# Nanobody variants against a Bacteroidales DUF3081 family protein

Target, a DUF3081 family protein from Bacteroidales: MIRKFISYIKKQLNNQSYTYTLHENTKYVHSMYVDIDNDTNLGRVTLWDDNSCVMEILNIKTENYLLCERYEFTSFDELIEKFNNFYSILSTQ

Starting nanobody (VHH), numbered sequentially rather than by an antibody scheme: QLQLVESGGGLVQAGGSMRLSCAASRNISGYYIGWHRQAPGKQRELVAKILGSVTKYADSVKGRFTISRDNTKNTVYLQMNSLKVEDTAVYYCAASEVFGAGEYWGQGTQVTVSS

This is the structural model for those sequences.
Amino acid sequence: MIRKFISYIKKQLNNQSYTYTLHENTKYVHSMYVDIDNDTNLGRVTLWDDNSCVMEILNIKTENYLLCERYEFTSFDELIEKFNNFYSILSTQ
Amino acid sequence: QLQLVESGGGLVQAGGSMRLSCAASRNISGYYIGWHRQAPGKQRELVAKILGSVTKYADSVKGRFTISRDNTKNTVYLQMNSLKVEDTAVYYCAASEVFGAGEYWGQGTQVTVSS
Repeated sequence: MIRKFISYIKKQLNNQSYTYTLHENTKYVHSMYVDIDNDTNLGRVTLWDDNSCVMEILNIKTENYLLCERYEFTSFDELIEKFNNFYSILSTQ
Repeated sequence: QLQLVESGGGLVQAGGSMRLSCAASRNISGYYIGWHRQAPGKQRELVAKILGSVTKYADSVKGRFTISRDNTKNTVYLQMNSLKVEDTAVYYCAASEVFGAGEYWGQGTQVTVSS
């Protein structure tokens, strides 16, 4: 799930500014997070190997969360639906 | 662990200027970075903070102090102009995680404004 999400992010955010961090041992990725920021909002998606995630968006000016939700999912399509909603909110000016 | 090291403090005459630096041990994206000060006999107070390009200031320093950052050097600056005796304090650099609970403090640097 985690490596599939990384591949998706690389394709969808091609030429966009983002960073990601993996928490792994030699053979296994246990969790990861992706930071996606713009001039208005800071965004983070945290994803664990148990198919849970947290999606967070903070508006820089107001310091209010626009999104702070934990999801559990059973399929990659469910994760992508949540991510697309996250990205839509993150992109709101 | 994020480590913060302040520099640039010292003695300055009233009306003068001074720049403080706060060097971070790693990338400062995703942190609120701020300057706090504590004058003798007073509680520590926020002076200025920065998140991304957005800055906020205490009323007592607005128009005189400017906070800025250089992400390529992992460094935050406090430019202090038109200094007053009441600006005399120990100045601390502090960082708070935007996404998380970590808080990190420098050791402080003394600023003394003489008349």

All structures and effects described here are computational predictions, assessed at the binding interface, and none is measured.

Candidate 1. Leu51Trp/Val98Leu enlarges two hydrophobic residues of the starting nanobody, which is the initial template. Leu51 in CDR2 rests on target Leu42 and Ile60, and Val98 in CDR3 on target Leu42 and Leu58. The pair is predicted to be strongly deleterious. No reliable binding pose emerges. Crowding around target Leu42 is plausible, but this candidate cannot separate the two changes.

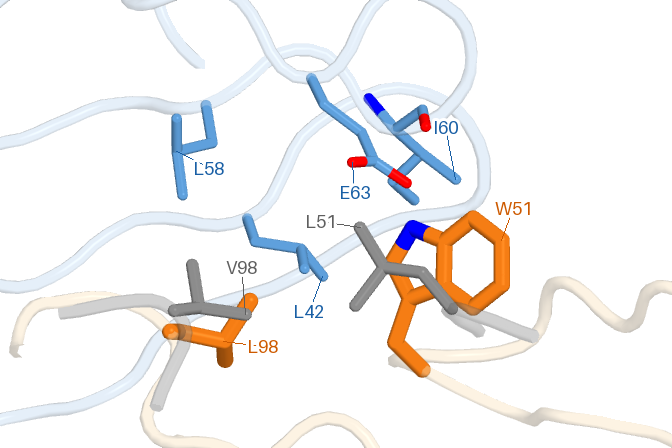
Leu51Trp/Val98Leu beside target Leu42, Leu58, Ile60 and Glu63, with old side chains in gray, new ones in orange and target residues in blue. Here and below, any dashes link polar atoms that lie close in one sampled model; the text goes by what most predictions agree on, which may be fewer bonds.

Candidate 2. Phe99Val replaces a CDR3 ring that lies across target strand residues Leu42, Gly43, Arg44, Glu56 and Leu58 and reaches loop residue Tyr65. The prediction is strongly deleterious, and the nanobody's placement becomes uncertain. Valine is probably too small to cover this broad surface.

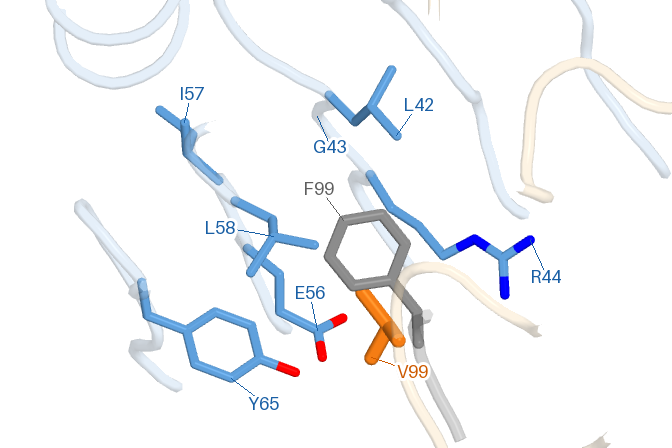
Phe99Val with target Leu42, Gly43, Arg44, Glu56, Leu58 and Tyr65.

Candidate 3. Tyr32Val/Lys56Tyr alters two partners of target Glu63: Tyr32 in CDR1 leans against it, and Lys56 in CDR2 forms a salt bridge with it. Together the changes are predicted to be strongly deleterious. The modelled complex is too doubtful to show new contacts. Removing both the ring at 32 and the charge at 56 may leave this acidic loop residue poorly matched.

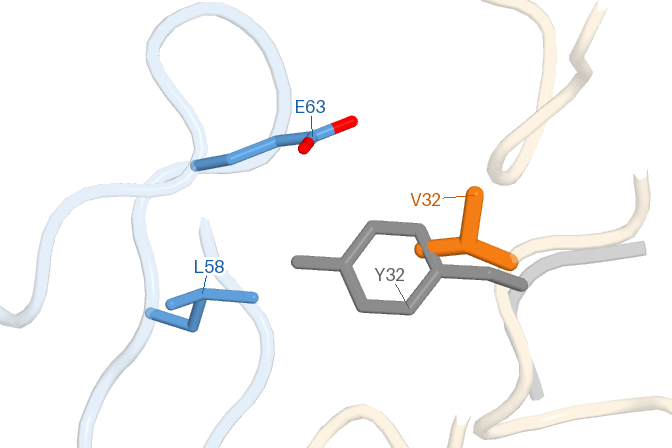
Tyr32Val with target Leu58 and Glu63.

Candidate 4. Val54Glu/Phe99Tyr puts an acid where CDR2 touches target Ile60 and adds a hydroxyl to the ring lying on target Leu42, Leu58 and their neighbours. This combination is predicted to be strongly deleterious, with no dependable pose. Either change could force a polar group into a nonpolar contact, and their shares of the effect are unknown.

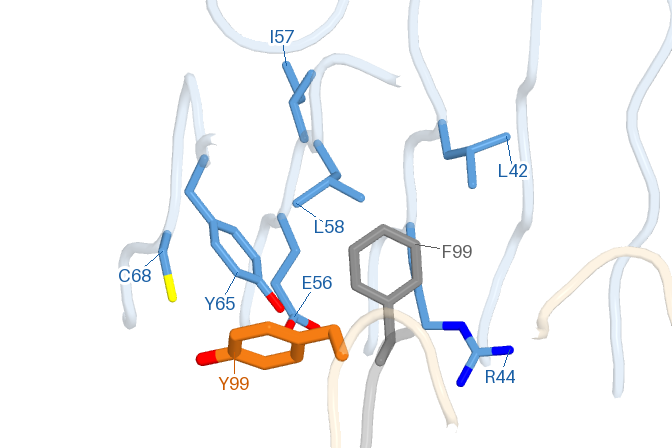
Phe99Tyr, laid onto the template's pose, with target Leu42, Arg44, Glu56, Leu58, Tyr65 and Cys68.

Candidate 5. Phe99Arg places a flexible, positive side chain where the ring meets target Glu56, Arg44 and the nearby leucines. A strongly deleterious effect is predicted, and the binding mode is unresolved. Arginine could in principle pair with target Glu56, but it would also lie near Arg44 and probably cannot reproduce the ring's packing.

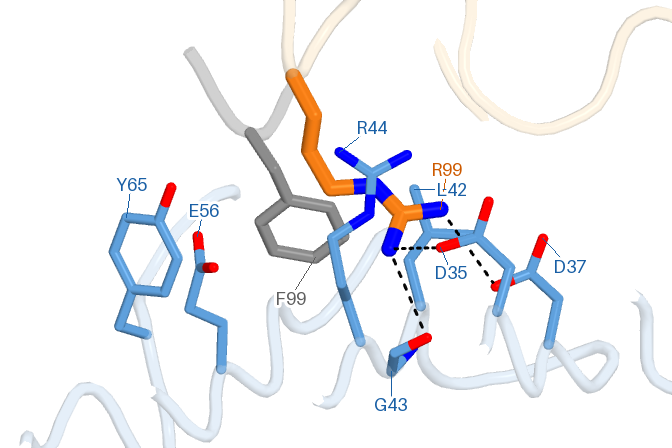
Phe99Arg with target Asp35, Asp37, Leu42, Arg44, Glu56 and Tyr65.

Candidate 6. Leu51Ile moves the branch point of the CDR2 side chain that sits on target Leu42 and Ile60. The change is predicted to be deleterious. Without a trustworthy pose, the contacts offer no explanation. Size and hydrophobicity are nearly unchanged, which suggests that shape matters here.

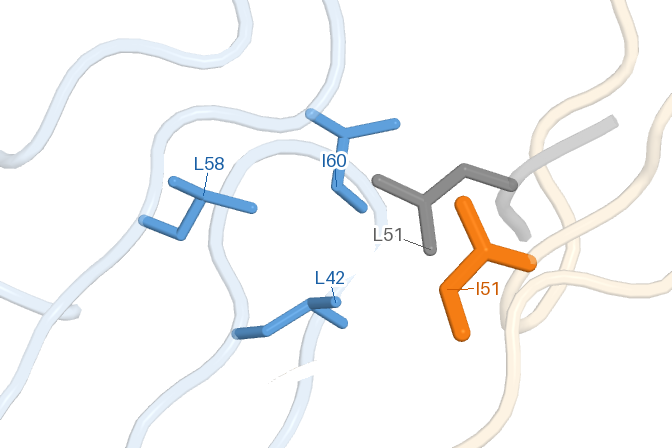
Leu51Ile with target Leu42, Leu58 and Ile60.

Candidate 7. Tyr32His/Phe99Thr shrinks both the CDR1 ring beside target Glu63 and the CDR3 residue spanning the target's strands. The predicted effect is strongly deleterious, and the nanobody cannot be placed reliably. Loss of the Phe99 ring could be enough, as candidate 2 suggests, so little can be concluded about His32.

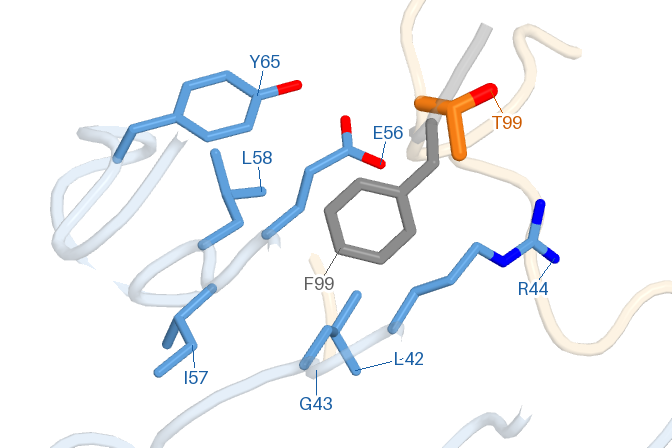
Phe99Thr, laid onto the template's pose, with target Leu42, Gly43, Arg44, Glu56, Leu58 and Tyr65.

Candidate 8. Val98Ile adds one carbon to the CDR3 residue that touches target Leu42 and Leu58. It is predicted to be strongly deleterious, leaving no well-defined complex. The space against the two leucines may be too tight for anything larger than valine.

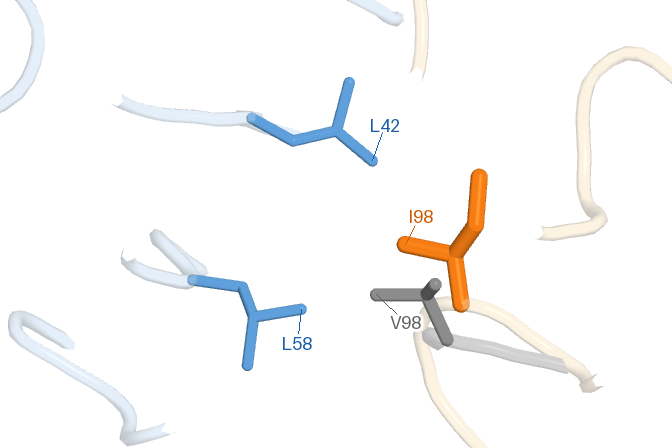
Val98Ile with target Leu42 and Leu58.

Candidate 9. Phe99Trp sets a larger aromatic group at the position covering target Gly43, Leu58, Tyr65 and the surrounding residues. This is predicted to be deleterious, though less so than valine or arginine. The pose is again uncertain. An aromatic face may preserve part of the packing, while the bulkier indole seems to fit less well than a phenyl ring.

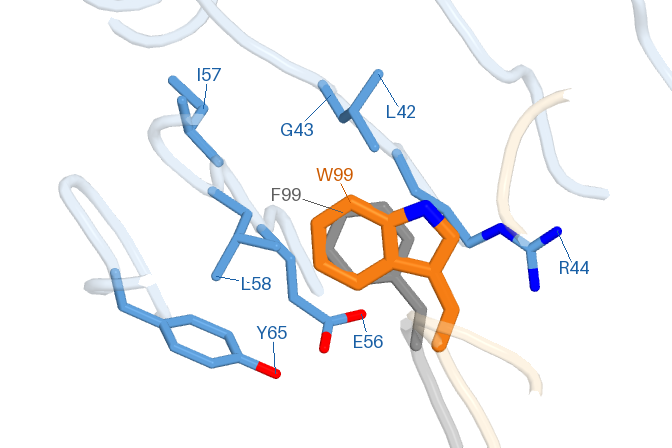
Phe99Trp with target Leu42, Gly43, Arg44, Glu56, Leu58 and Tyr65.

Candidate 10. Val98Ala trims the side chain lying against target Leu42 and Leu58 to a methyl group. The prediction is deleterious, and no pose is secure enough to interpret. Alanine probably underfills the space, which appears to cost less than overfilling it with isoleucine.

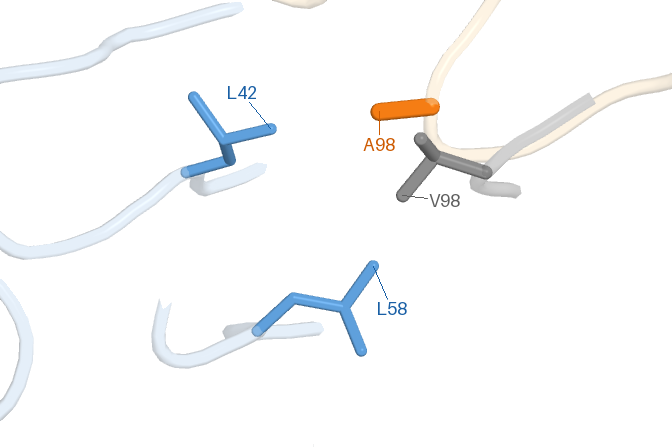
Val98Ala with target Leu42 and Leu58.

Candidate 11. Tyr32Arg exchanges the CDR1 ring resting on target Glu63 for a positive side chain. The change is predicted to be beneficial, and this candidate becomes the template. Arg32 forms a salt bridge with Glu63. Nanobody Leu51 now touches that glutamate too, while Lys56 loses its bridge to it. Since one salt bridge replaces another, the gain may reflect a better-placed charge or closer packing around the target loop.

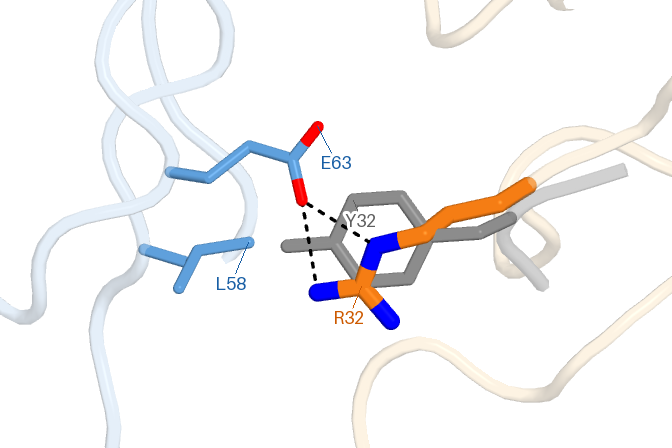
Tyr32Arg with target Leu58 and Glu63.

Candidate 12. Val98Leu, made on the Arg32 template, lengthens the residue in contact with target Leu42 and Leu58. It is predicted to be strongly deleterious and yields no credible pose. As with isoleucine, excess bulk is the likely cause. This change may therefore have been enough to impair candidate 1, although the template differs.

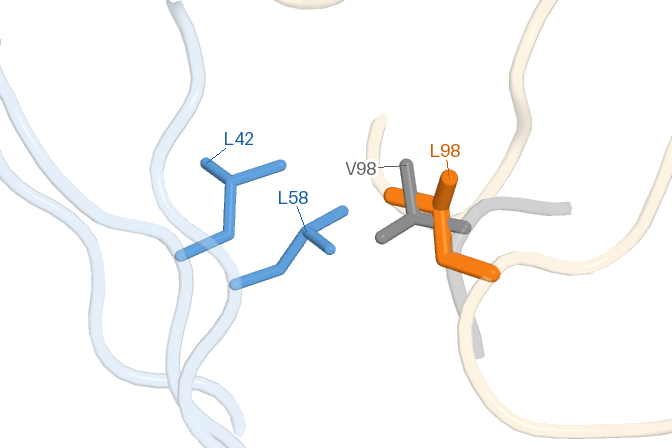
Val98Leu with target Leu42 and Leu58.

Candidate 13. Arg32Phe/Gly52Arg replaces the arginine paired with target Glu63 and adds a long side chain in CDR2, where Gly52 only grazes target Ile60. The pair is predicted to be beneficial, and both changes enter the template. Arg52 forms a salt bridge with target Asp37 and lies along Leu42 and Ile60. Phe32 rests on target Glu63, which regains its bridge to nanobody Lys56 and loses its contact with Leu51. Arginine seems well suited to position 52, with a nonpolar stem for the hydrophobic patch and a charged tip for the acid beside it, but neither change is tested alone.

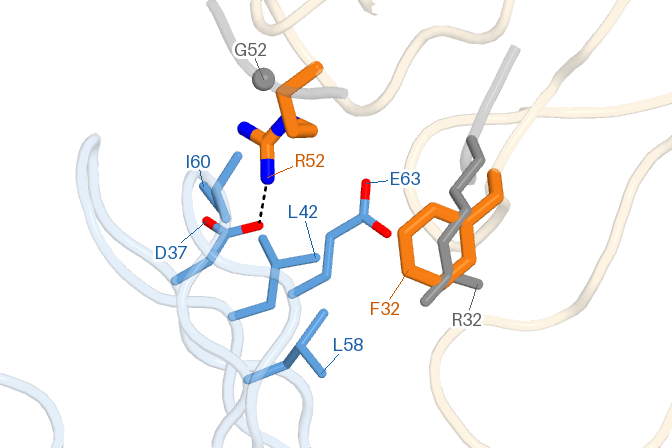
Arg32Phe/Gly52Arg with target Asp37, Leu42, Leu58, Ile60 and Glu63.

Candidate 14. Phe32Tyr/Arg52Ile adds a hydroxyl to the ring on target Glu63 and replaces the arginine that reaches target Asp37, Leu42 and Ile60. The outcome is predicted to be strongly deleterious. Tyr32 still contacts Glu63. Ile52 touches Asp37 and Ile60 but cannot form a salt bridge, and neither it nor nanobody Leu51 now reaches Leu42. These losses point toward position 52, though a contribution from Tyr32 cannot be excluded.

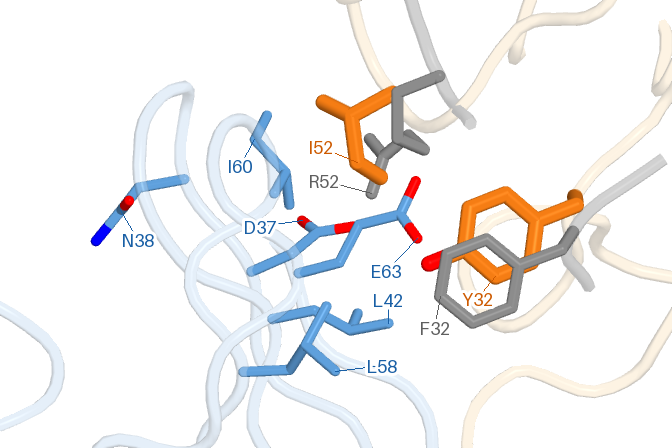
Phe32Tyr/Arg52Ile with target Asp37, Asn38, Leu42, Leu58, Ile60 and Glu63.

Candidate 15. Gly30Phe introduces a ring at a CDR1 position that has no consistent contact with the target. A strongly beneficial effect is predicted, and the change joins Phe32 and Arg52 in the template. Phe30 lies against target Asp35, Asp37 and Leu42, while the bridge from nanobody Lys56 to target Glu63 is lost. The ring probably helps by covering more of the strand surface and extending the packing around Leu42.

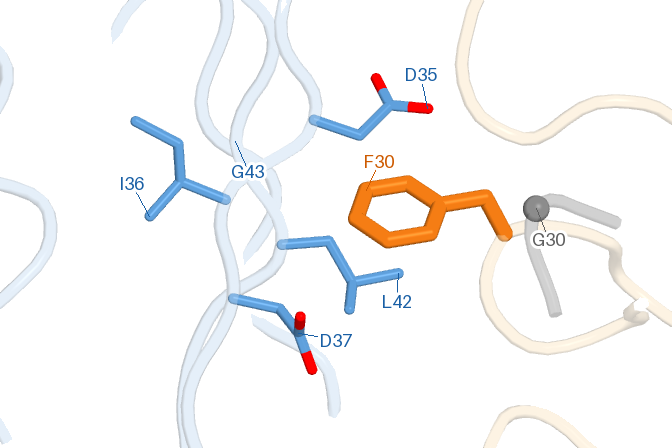
Gly30Phe with target Asp35, Ile36, Asp37, Leu42 and Gly43.

Candidate 16. Phe30Arg substitutes a positive side chain for the ring on target Asp35, Asp37 and Leu42. It is predicted to be deleterious, so the template keeps Phe30. Arg30 forms salt bridges with both aspartates and hydrogen bonds to the backbone of target Ile36 and Gly43, but it sits close to target Arg44. Nanobody Lys56 regains its bridge to Glu63 and Phe99 picks up target Ile57, whereas positions 30 and 52 both lose contact with Leu42. The added polar contacts apparently do not repay the lost hydrophobic packing, the nearby like charge and the cost of stripping water from charged groups.

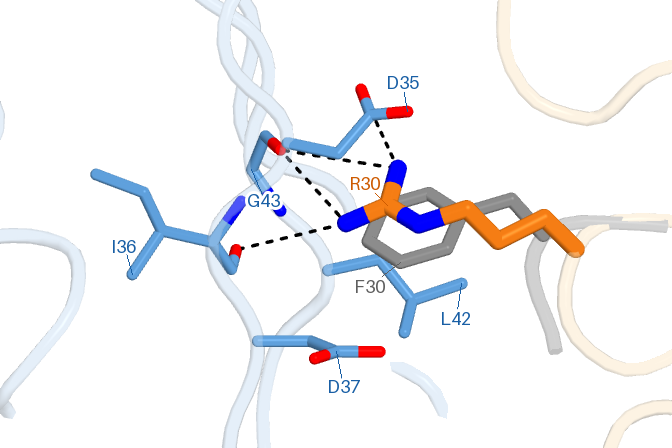
Phe30Arg with target Asp35, Ile36, Asp37, Leu42 and Gly43.

The best design overall is candidate 15, which carries Gly30Phe/Tyr32Phe/Gly52Arg relative to the starting nanobody. It is predicted to be far better than the start, and its interface is modelled with confidence.

Final sequence: QLQLVESGGGLVQAGGSMRLSCAASRNISFYFIGWHRQAPGKQRELVAKILRSVTKYADSVKGRFTISRDNTKNTVYLQMNSLKVEDTAVYYCAASEVFGAGEYWGQGTQVTVSS

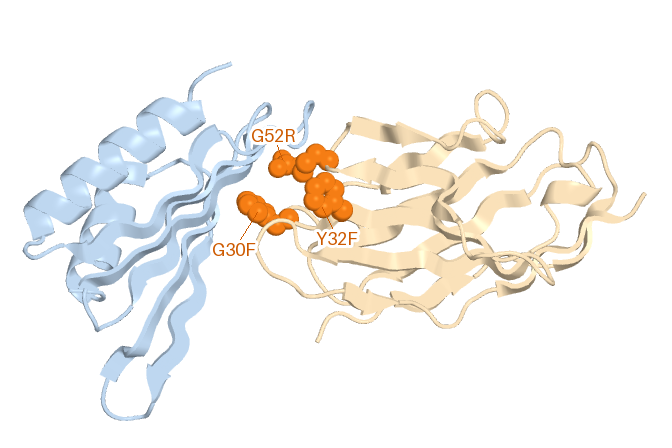
The whole final complex, with the target in pale blue, the nanobody in pale orange and the side chains of Gly30Phe/Tyr32Phe/Gly52Arg as orange spheres.

The predictions favor a binder that closely covers the target's hydrophobic patch of Leu42, Leu58 and Ile60. In CDR3, this means a small branched residue at 98, with valine preferred, and a plain phenyl ring at 99, whose backbone also hydrogen bonds to target Arg44 in the final model. In CDR2, Leu51 and Val54 supply the aliphatic contacts. Phe30 in CDR1 extends the covered surface toward target Asp35 and Asp37 and gives the largest predicted gain of any step.

Around that patch, the predictions favor positive side chains facing the target's acids: nanobody Arg52 with Asp37, and Lys49, which is never varied, with Glu63. Position 32 can meet Glu63 with arginine or, alongside Arg52, with phenylalanine, while the Lys56 salt bridge appears dispensable. The changes to avoid are replacing Phe99, making Val98 larger or smaller, reshaping Leu51, and giving up packing on target Leu42, even in exchange for extra salt bridges.